Refining a nanobody against the sulfurtransferase subunit TusB

The surface covered by the nanobody lay where a helix meets the C-terminal strand of TusB, a sulfurtransferase complex subunit from Methanothrix. The helix presented a largely hydrophobic patch of tyrosine, valine and methionine side chains, while the strand offered backbone groups for hydrogen bonding.

Target sequence: MINSDLRVQETESRNAEDSKRHIFLLTKPPGSERTKLCLRLVERTEDAVLYLAGDGVFNLLGDSLDVLAATMQSPVRIYACREDMQARGVKSAGKATVLDDFYDRMVADMMDERNKAYSF

Starting nanobody: QVQLQESGGGLVQAGGSLRLSCAASGYTGDILLNGWYRQAPGKEREFVAAIHNETTKFYADSVKGRFTISRDNAKNTVYLQMNSLKPEDTAVYYCAALVSGGVIVYNYWGQGTQVTVSS

This is the structural model for those sequences.
């Protein structure tokens, strides 16, 4: 049975025992129904990783992701694709880490059988 | 059901080239990524290359400049062109796919094709 328990320990637990992370890919802009759903699910998820690509990088504008991160019980790791930000004129990352190797990292996370993955 | 079938493996001398193919069928959602992984005896499976849409490509450092991933949407086939092959490229090569079914992303693996590079 796929474990539905969303409790995942911090990064050090990956060295000692199997743990599940929930990997969220968001490609839709603020205001999209898929964006609203994605962020609601991230908010309820322990040890969430949020990847912003395509129009999803527009979610870096304003403070919505900073507010989300501040209200969550667990830290959320937010990654943004530098190429997609540059193509859209998005210059500020807030709490997100901007990656030049975005797809390399995202693919590794999504192909890891210990993880669950979602796309919006 | 998604099925991935690799072909094109074989024995080749160092410095040679091979082209792997991965024919796919049964997709029931959006393809996020196609990729190639490899596993040498006694080692963990490692990333080789991936393609997102026809133009966005990623490679492991160990293969950059030697390997090229491509995709033919009309044939539903992903290719890995492997040039300047080295004995350390010897491995079983697996085709992989990430497919979105609704919001859930599923990973799929092929059965593998053996590549052996002799000195």
């Amino acid at each position: 049975m796929i474990n539905s328990d969303l409790r995942v320990q911090e990064t050090e637990s990956r060295n000692a025992e199997d743990s599940k992370r929930h990997i969220f890919l968001l490609t839709k802009p603020p205001g999209s129904e898929r964006t609203k759903l994605c962020l609601r699910l991230v908010e309820r998820t322990e040890d969430a990783v949020l990847y912003l690509a395509g129009d999803g990088v527009f979610n870096l504008l304003g403070d919505s992701l900073d507010v989300l991160a501040a209200t969550m019980q667990s830290p959320v790791r937010i990654y943004a694709c530098r190429e997609d930000m540059q193509a859209r004129g998005v210059k500020s990352a807030g709490k997100a880490t901007v990656l030049d190797d975005f797809y390399d990292r995202m693919v590794a996370d999504m192909m890891d059988e210990r993880n669950k993955a979602y796309s919006f | 059901q998604v099925q991935l079938q690799e072909s094109g493996g074989g024995l080749v001398q160092a410095g040679g080239s091979l082209r792997l193919s991965c024919a796919a069928s049964g997709y029931t959602g959006d393809i996020l990524l196609n990729g190639w992984y490899r596993q040498a005896p006694g080692k963990e499976r490692e990333f080789v290359a991936a393609i997102h849409n026809e133009t966005t490509k990623f490679y492991a450092d160990s293969v950059k400049g030697r390997f090229t991933i491509s995709r033919d949407n009309a044939k539903n086939t992903v290719y890995l062109q492997m040039n300047s092959l080295k004995p350390e490229d010897t491995a079983v090569y697996y085709c992989a796919a990430l497919v979105s079914g609704g919001v859930i992303v599923y990973n799929y693996w092929g059965q593998g094709t053996q590549v052996t590079v002799s000195s």

Residues are numbered sequentially along each chain, not by an antibody scheme. At the outset, the binder's Val103, Ile104 and Val105, in the third complementarity-determining region (CDR3), ran alongside the target strand from Ala117 to Phe120. On the helix, target Tyr103 met His52, Thr56 and Phe58 of CDR2, and target Val107 met Leu33 of CDR1. The binder's Leu98, Asn107 and Trp109 covered the region around target Met110 and Met111.

All structures and outcomes were computed rather than measured, with each edit judged by how a structure prediction rated the resulting interface.

1. The first round made the CDR3 edit Val105Leu, and the design ranked far lower than the starting nanobody. Valine had formed a backbone hydrogen bond with target Ala117 and rested against Ala117, Tyr118 and Ser119. Leucine kept these contacts and also reached target Met110, but binder Asn107 lost its hydrogen bond to the Met110 backbone, and binder His52 left target Tyr103. The longer side chain may have crowded the junction of strand and helix. The starting design remained the running best.

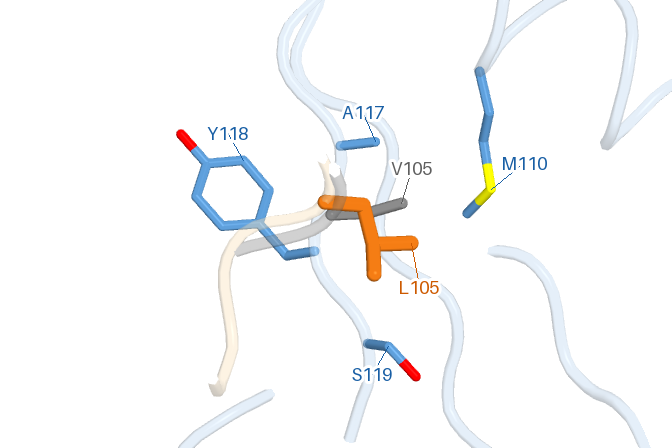
Val105Leu is shown with target Met110, Ala117, Tyr118 and Ser119, with the old side chain in gray, the new one in orange and target residues in blue. Here and below, any dashes link polar atoms that lie close in one sampled model; the text counts only contacts that most of the models share.

2. Gly101Arg, also in CDR3, gave a better predicted binder. Neither glycine nor arginine made a persistent contact with the target, so the contacts did not explain the gain. Replacing glycine restricts a loop's flexibility, which was one possible contribution. The edit was carried forward in the new running best.

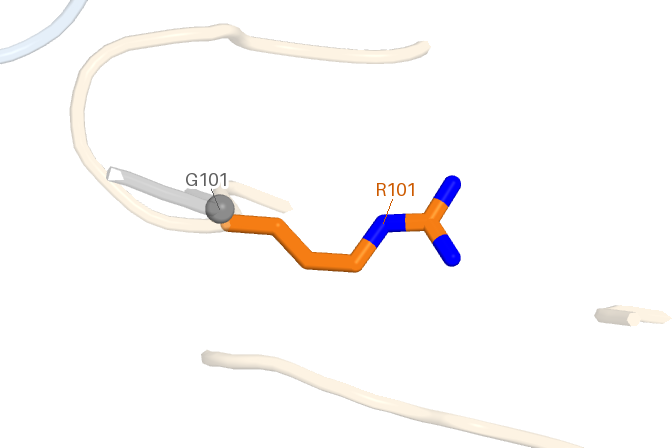
Gly101Arg is shown with no target residue near enough to be drawn.

3. In CDR2, Phe58Leu left the ranking about where it was. Phenylalanine had leaned on target Tyr103, and leucine did the same. An aliphatic side chain could apparently stand in for the aromatic ring at this contact, but it offered no advantage, and Phe58 was retained.

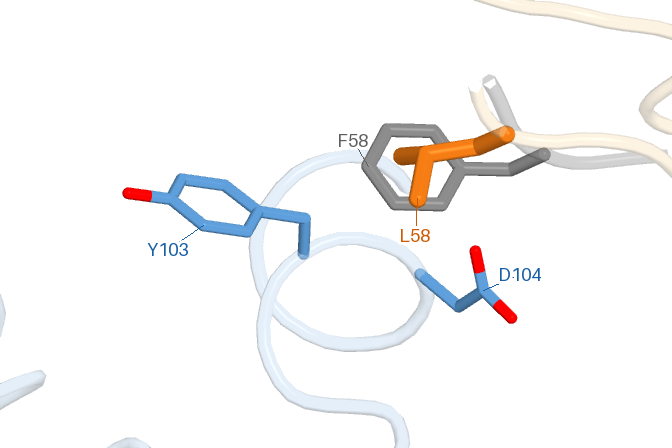
Phe58Leu is shown beside target Tyr103 and Asp104.

4. With Phe58Arg, predicted binding was essentially unchanged. Arginine gave up the contact with target Tyr103 and lay against the neighboring Asp104, forming a salt bridge. The charge pair may have roughly compensated for the lost hydrophobic packing. The edit was not kept.

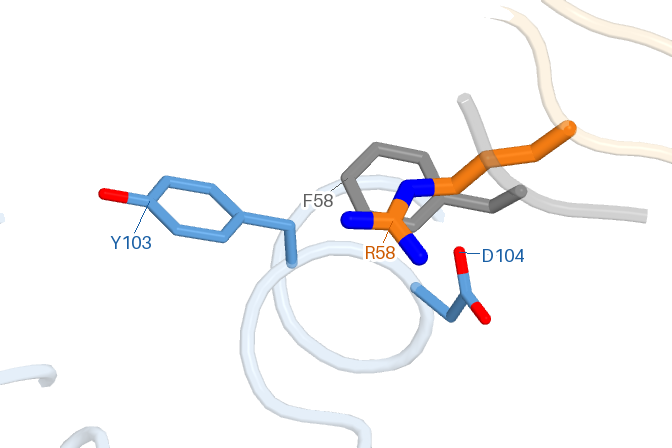
Phe58Arg appears with Tyr103 and Asp104 of the target.

5. The CDR3 edit Asn107Gln ranked about level with the running best. Asparagine had hydrogen-bonded to the backbone of target Met110 and touched Met111. Glutamine, which carries the same amide on a longer arm, preserved both interactions and also bonded to the backbone of target Asp112, while binder Ala96 lost contact with target Met111. The extra reach brought no net benefit, and Asn107 stayed.

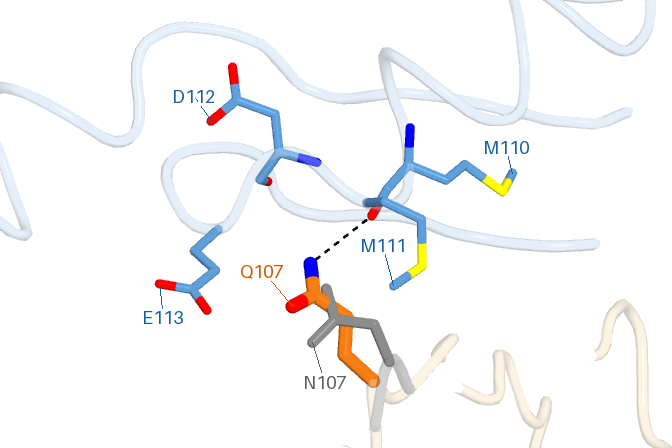
Asn107Gln is shown with target Met110, Met111, Asp112 and Glu113.

6. Val105Leu, now made in the design carrying Arg101, was predicted to bind much more weakly. As before, leucine held the strand contacts and added target Met110. Binder Asn107 again lost its hydrogen bond to that residue, and this time both it and binder Ala96 came away from target Met111. New contacts elsewhere, including a salt bridge from binder Arg45 to target Glu113, did not compensate. The recurring loss suggested that extra bulk at position 105 displaced the adjoining part of CDR3, and the edit was discarded.

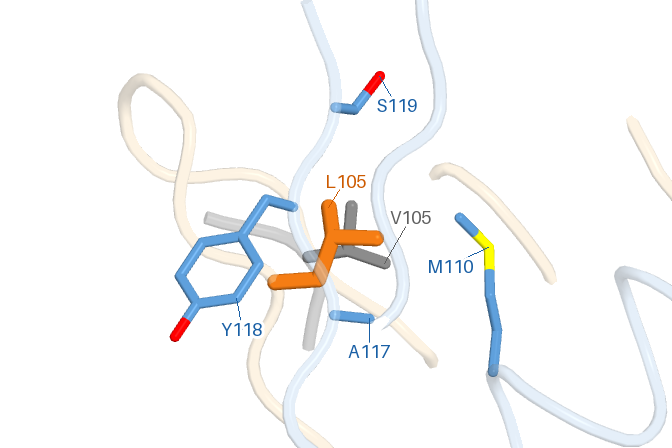
Val105Leu appears among target Met110, Ala117, Tyr118 and Ser119.

7. Val105Met produced a far poorer predicted binder. Whereas valine had sat against the target strand, the methionine variant could not be placed on the target with confidence, so its contacts could not be compared. Methionine is hydrophobic and flexible but longer than valine, and the result was consistent with limited room at this position. Valine was retained.

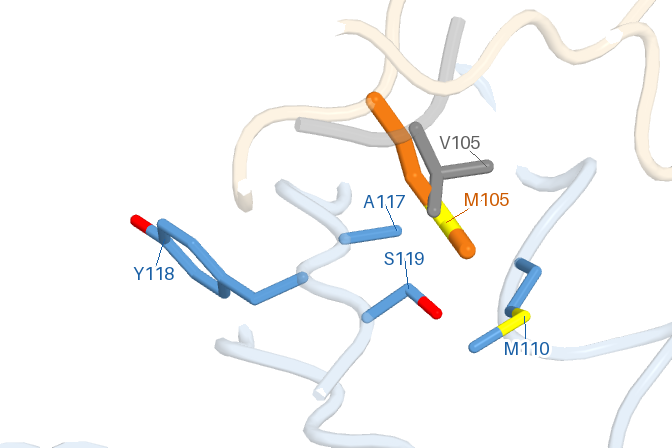
Val105Met is shown with target Met110 and strand residues Ala117, Tyr118 and Ser119.

8. Val103Trp, in the same stretch of CDR3, made no appreciable difference to the ranking. Valine had a backbone hydrogen bond with target Ser119 and a contact with Phe120. Tryptophan kept these and spread onto target Leu37, Leu41 and Tyr118. This position evidently had space for a large ring, yet covering more hydrophobic surface did not improve the prediction. The running best kept Val103.

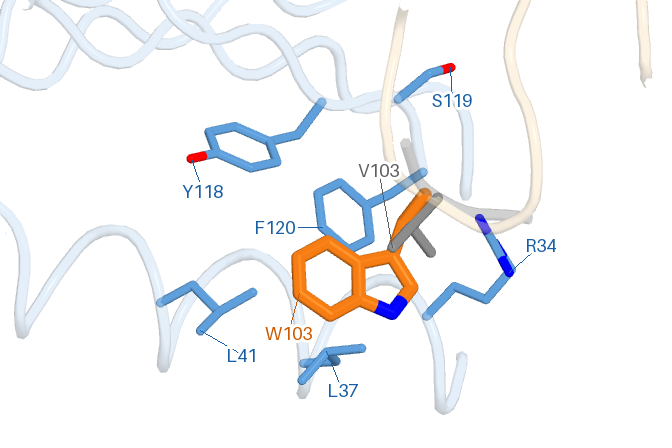
Val103Trp is shown with target Arg34, Leu37, Leu41, Tyr118, Ser119 and Phe120.

9. Asn107Asp was expected to reduce affinity sharply. No reliable arrangement of the complex emerged, so any explanation rested on the earlier structure, in which the asparagine bonded to the backbone of target Met110. Aspartate has almost the same shape, but it is negatively charged and cannot donate a side-chain hydrogen bond. It was probably ill suited to a site near backbone carbonyls and the target's acidic Asp112 and Glu113. The edit was dropped.

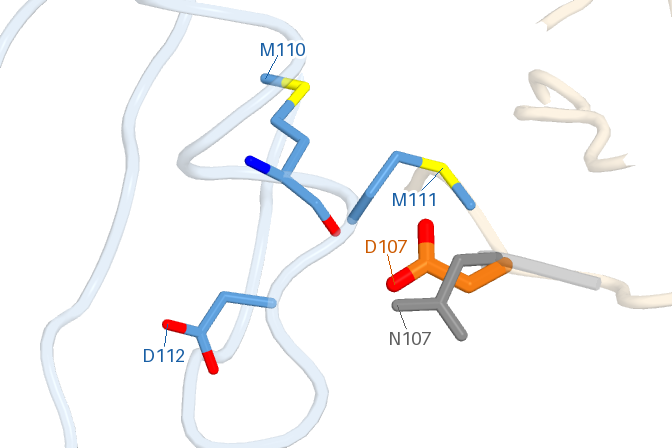
Asn107Asp is shown with target Met110, Met111 and Asp112, with the variant superimposed on the earlier design's pose.

10. The next round introduced Val105Tyr, which ranked far below the running best. The well-defined contacts of valine along the target strand gave way to a complex too uncertain to interpret. Leucine, methionine and tyrosine differ in shape and chemistry but are all larger than valine, making size the simplest explanation for their shared outcome. Val105 stayed in place.

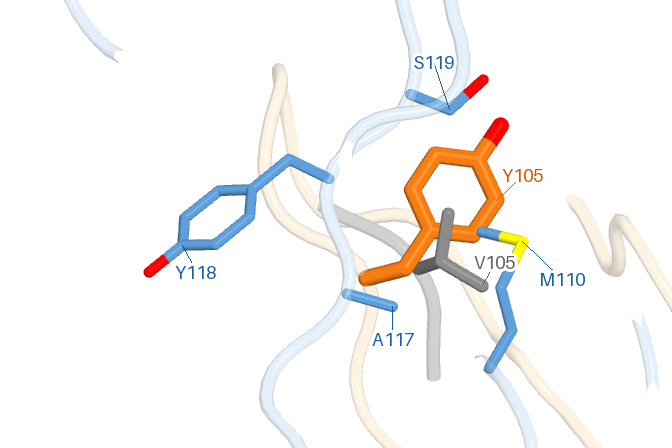
Val105Tyr appears beside Met110, Ala117, Tyr118 and Ser119 of the target.

11. The Asn107Leu variant was predicted to bind more weakly. Leucine still touched target Met111, but its hydrocarbon side chain could not reproduce the hydrogen bond to the Met110 backbone. Binder Trp109 also lost contact with target Met111, although CDR2 gained some packing on the helix. Together with the glutamine and aspartate results, this suggested that the site preferred a neutral hydrogen-bond donor, and that a negative charge cost more than a nonpolar group. Asparagine was kept.

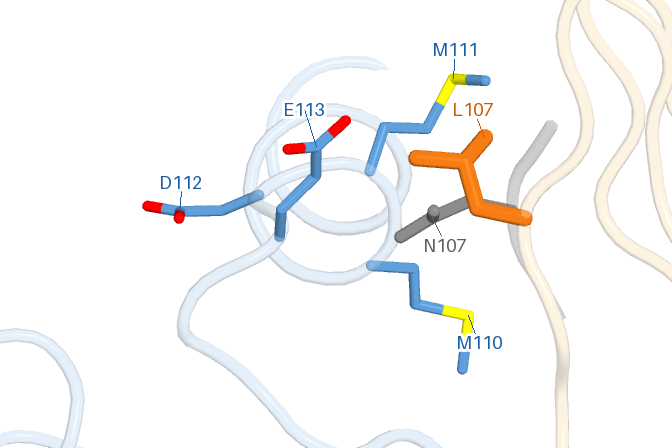
Asn107Leu is shown alongside target Met110, Met111, Asp112 and Glu113.

12. Ile104Phe and Tyr108Val were made together in CDR3, and the result was a much poorer predicted binder. Phenylalanine lay against target Tyr118, as isoleucine had. Binder Tyr108 had only grazed target Met111, and valine made no lasting contact. Elsewhere, binder Asn107 lost its hydrogen bond to target Met110, and binder Ala96 parted from target Met111. The base of the loop may have been disturbed, but the effect could not be assigned to either edit alone. Neither was carried forward.

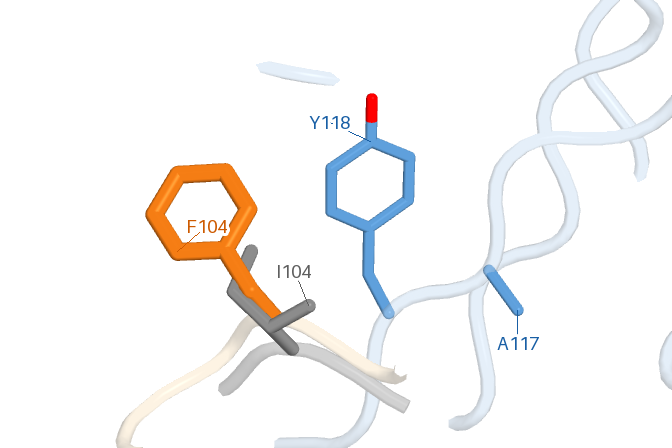
Ile104Phe is shown with target Ala117 and Tyr118.

13. In CDR1, Leu33Ile was expected to enhance affinity. Both isomers rested on target Val107, so no change of partner accounted for the improvement. Isoleucine branches closer to the backbone and may have fitted the hydrophobic face of the helix more snugly. Ile33 joined Arg101 in the running best.

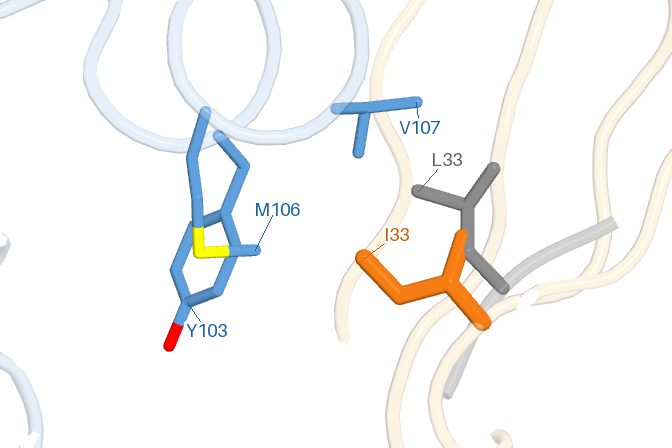
Leu33Ile appears with target Tyr103, Met106 and Val107.

14. The CDR3 edit Leu98Arg ranked lower. Leucine had nestled against target Val107, Met110 and Met111. Arginine hydrogen-bonded to the backbone of both methionines but kept side-chain packing only with Met111. The binder shifted, and its losses included the contact of its Leu32 with target Leu25 and the bond from its Asn107 to target Met110. The new polar bonds apparently did not repay the cost of putting a charge on a hydrophobic patch, and Leu98 was retained.

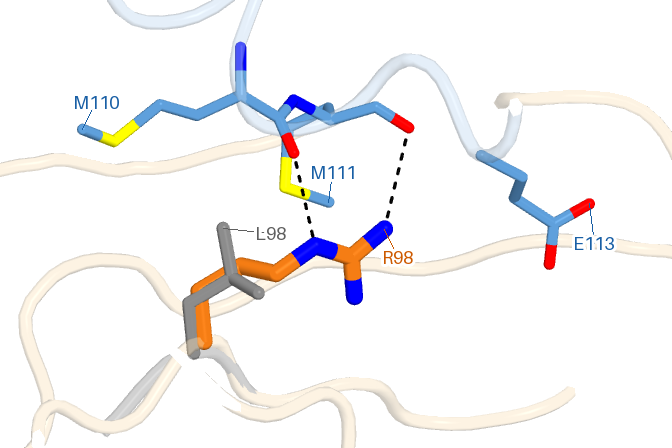
Leu98Arg is shown with target Met110, Met111 and Glu113, with the earlier binder superimposed on the new pose.

15. With the paired CDR2 edits His52Tyr and Thr56Arg, the nanobody was predicted to bind more tightly. Histidine and threonine had each touched only target Tyr103. Tyrosine extended this to target Leu25, Met106 and Val107, while arginine stayed against Tyr103 and formed a salt bridge with target Glu83. The binder settled into a new position in which CDR1 gained contacts with the target methionines and some earlier packing was lost. A larger ring plausibly suited the hydrophobic surface, and a long cation its acidic border, but their contributions were not separated. Both edits entered the running best.

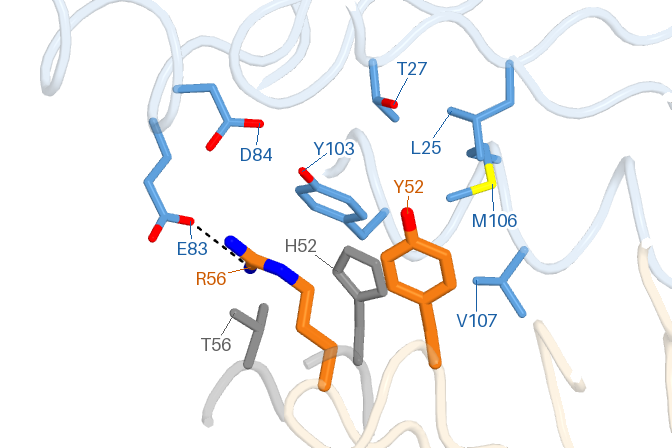
His52Tyr and Thr56Arg are shown with target Leu25, Thr27, Glu83, Asp84, Tyr103, Met106 and Val107.

16. Val103Ile had little effect on predicted affinity. Isoleucine reproduced valine's backbone hydrogen bond with target Ser119 and its contact with Phe120, and binder Val105 gained a contact with target Met110. As with tryptophan, the result suggested that backbone pairing mattered more here than the size of the hydrophobic side chain. The edit was not adopted.

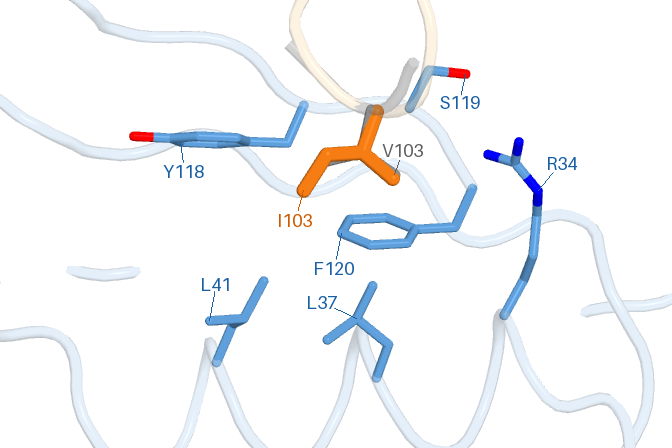
Val103Ile appears among target Arg34, Leu37, Leu41, Tyr118, Ser119 and Phe120.

17. Phe58Asn yielded a poorer predicted binder. By this stage the phenylalanine spanned target Tyr103, Asp104 and Val107. Asparagine touched only Asp104, the nanobody moved, and its Ala50 lost contact with target Met111. Leucine and arginine had been tolerated here, though in an earlier design, perhaps because one preserved hydrophobic packing and the other supplied a salt bridge. The short, neutral amide offered neither, and Phe58 stayed.

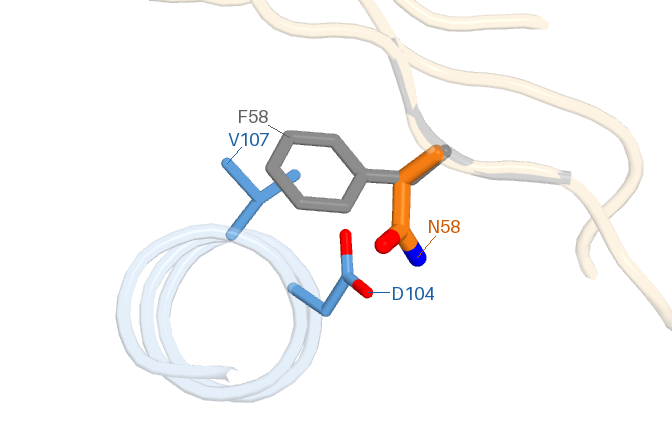
Phe58Asn is shown with target Asp104 and Val107, with the earlier binder overlaid on the new pose.

18. Val105Ala ranked about the same as the running best. Alanine kept the backbone hydrogen bond and packing with target Ala117 but no longer reached Tyr118, and the binder's Leu32, Ile33 and Tyr37 each lost contact with a target methionine. That a smaller residue was tolerated where larger ones had been so costly supported an upper limit on size, although the larger ones had been tried in earlier designs. The running best kept valine.

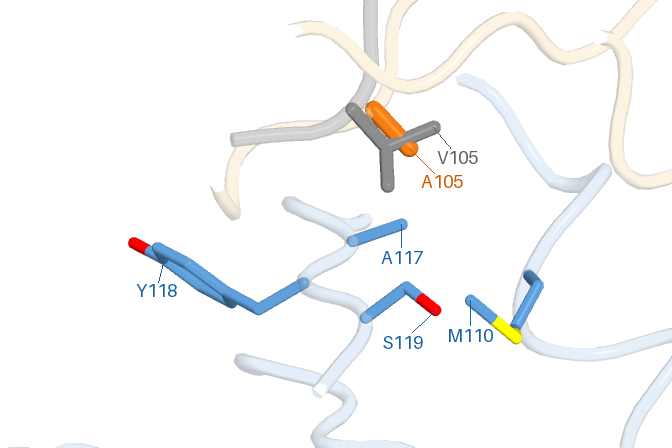
Val105Ala is shown with target Met110, Ala117, Tyr118 and Ser119.

The best design overall came from round 15. It carried Leu33Ile, His52Tyr, Thr56Arg and Gly101Arg, ranked far higher than the starting nanobody, and had a confidently predicted interface.

Final nanobody: QVQLQESGGGLVQAGGSLRLSCAASGYTGDILINGWYRQAPGKEREFVAAIYNETRKFYADSVKGRFTISRDNAKNTVYLQMNSLKPEDTAVYYCAALVSRGVIVYNYWGQGTQVTVSS

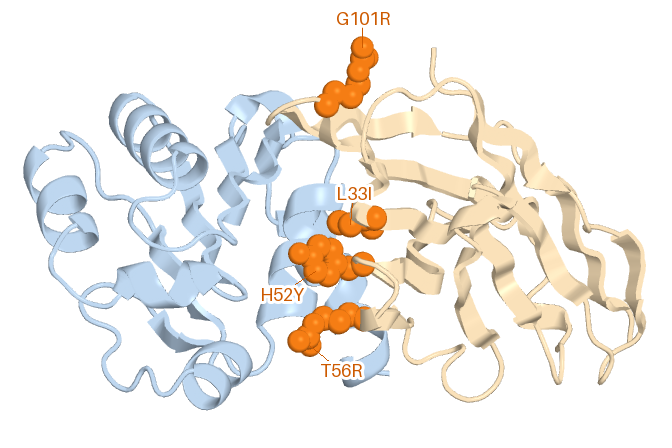
The whole final complex is shown with the target in pale blue, the binder in pale orange and the side chains that differ from the start as orange spheres.

Along the target strand, the predictions favored a CDR3 that paired backbone to backbone, with binder Val103 bonded to target Ser119, binder Val105 bonded to target Ala117, and the intervening Ile104 against target Tyr118. Position 105 called for a small side chain, valine or alanine, whereas position 103 accepted larger hydrophobic residues without benefit.

Over the helix, they favored hydrophobic cover. The binder's Leu32, Ile33, Tyr37, Ala50 and Leu98 enclosed the patch formed by target Val107, Met110 and Met111, while its aromatic Tyr52 and Phe58 met target Tyr103 and Val107. Charge was accommodated at the border, where binder Arg56, favored in combination with Tyr52, paired with target Glu83, and the framework's Arg45 and Trp109 engaged target Glu113. Arginine was also preferred to glycine at binder position 101, for no reason evident in the contacts. A neutral amide fared best at binder position 107, although its hydrogen bond was not among the contacts of the final model.

The changes to avoid in the binder, according to the predictions, were added bulk at position 105, aspartate or leucine at 107, arginine at 98, asparagine at 58, and the combination of Ile104Phe with Tyr108Val. Additional contacts were not enough to raise a design's ranking, and several edits that gained them at one position disturbed the fit elsewhere.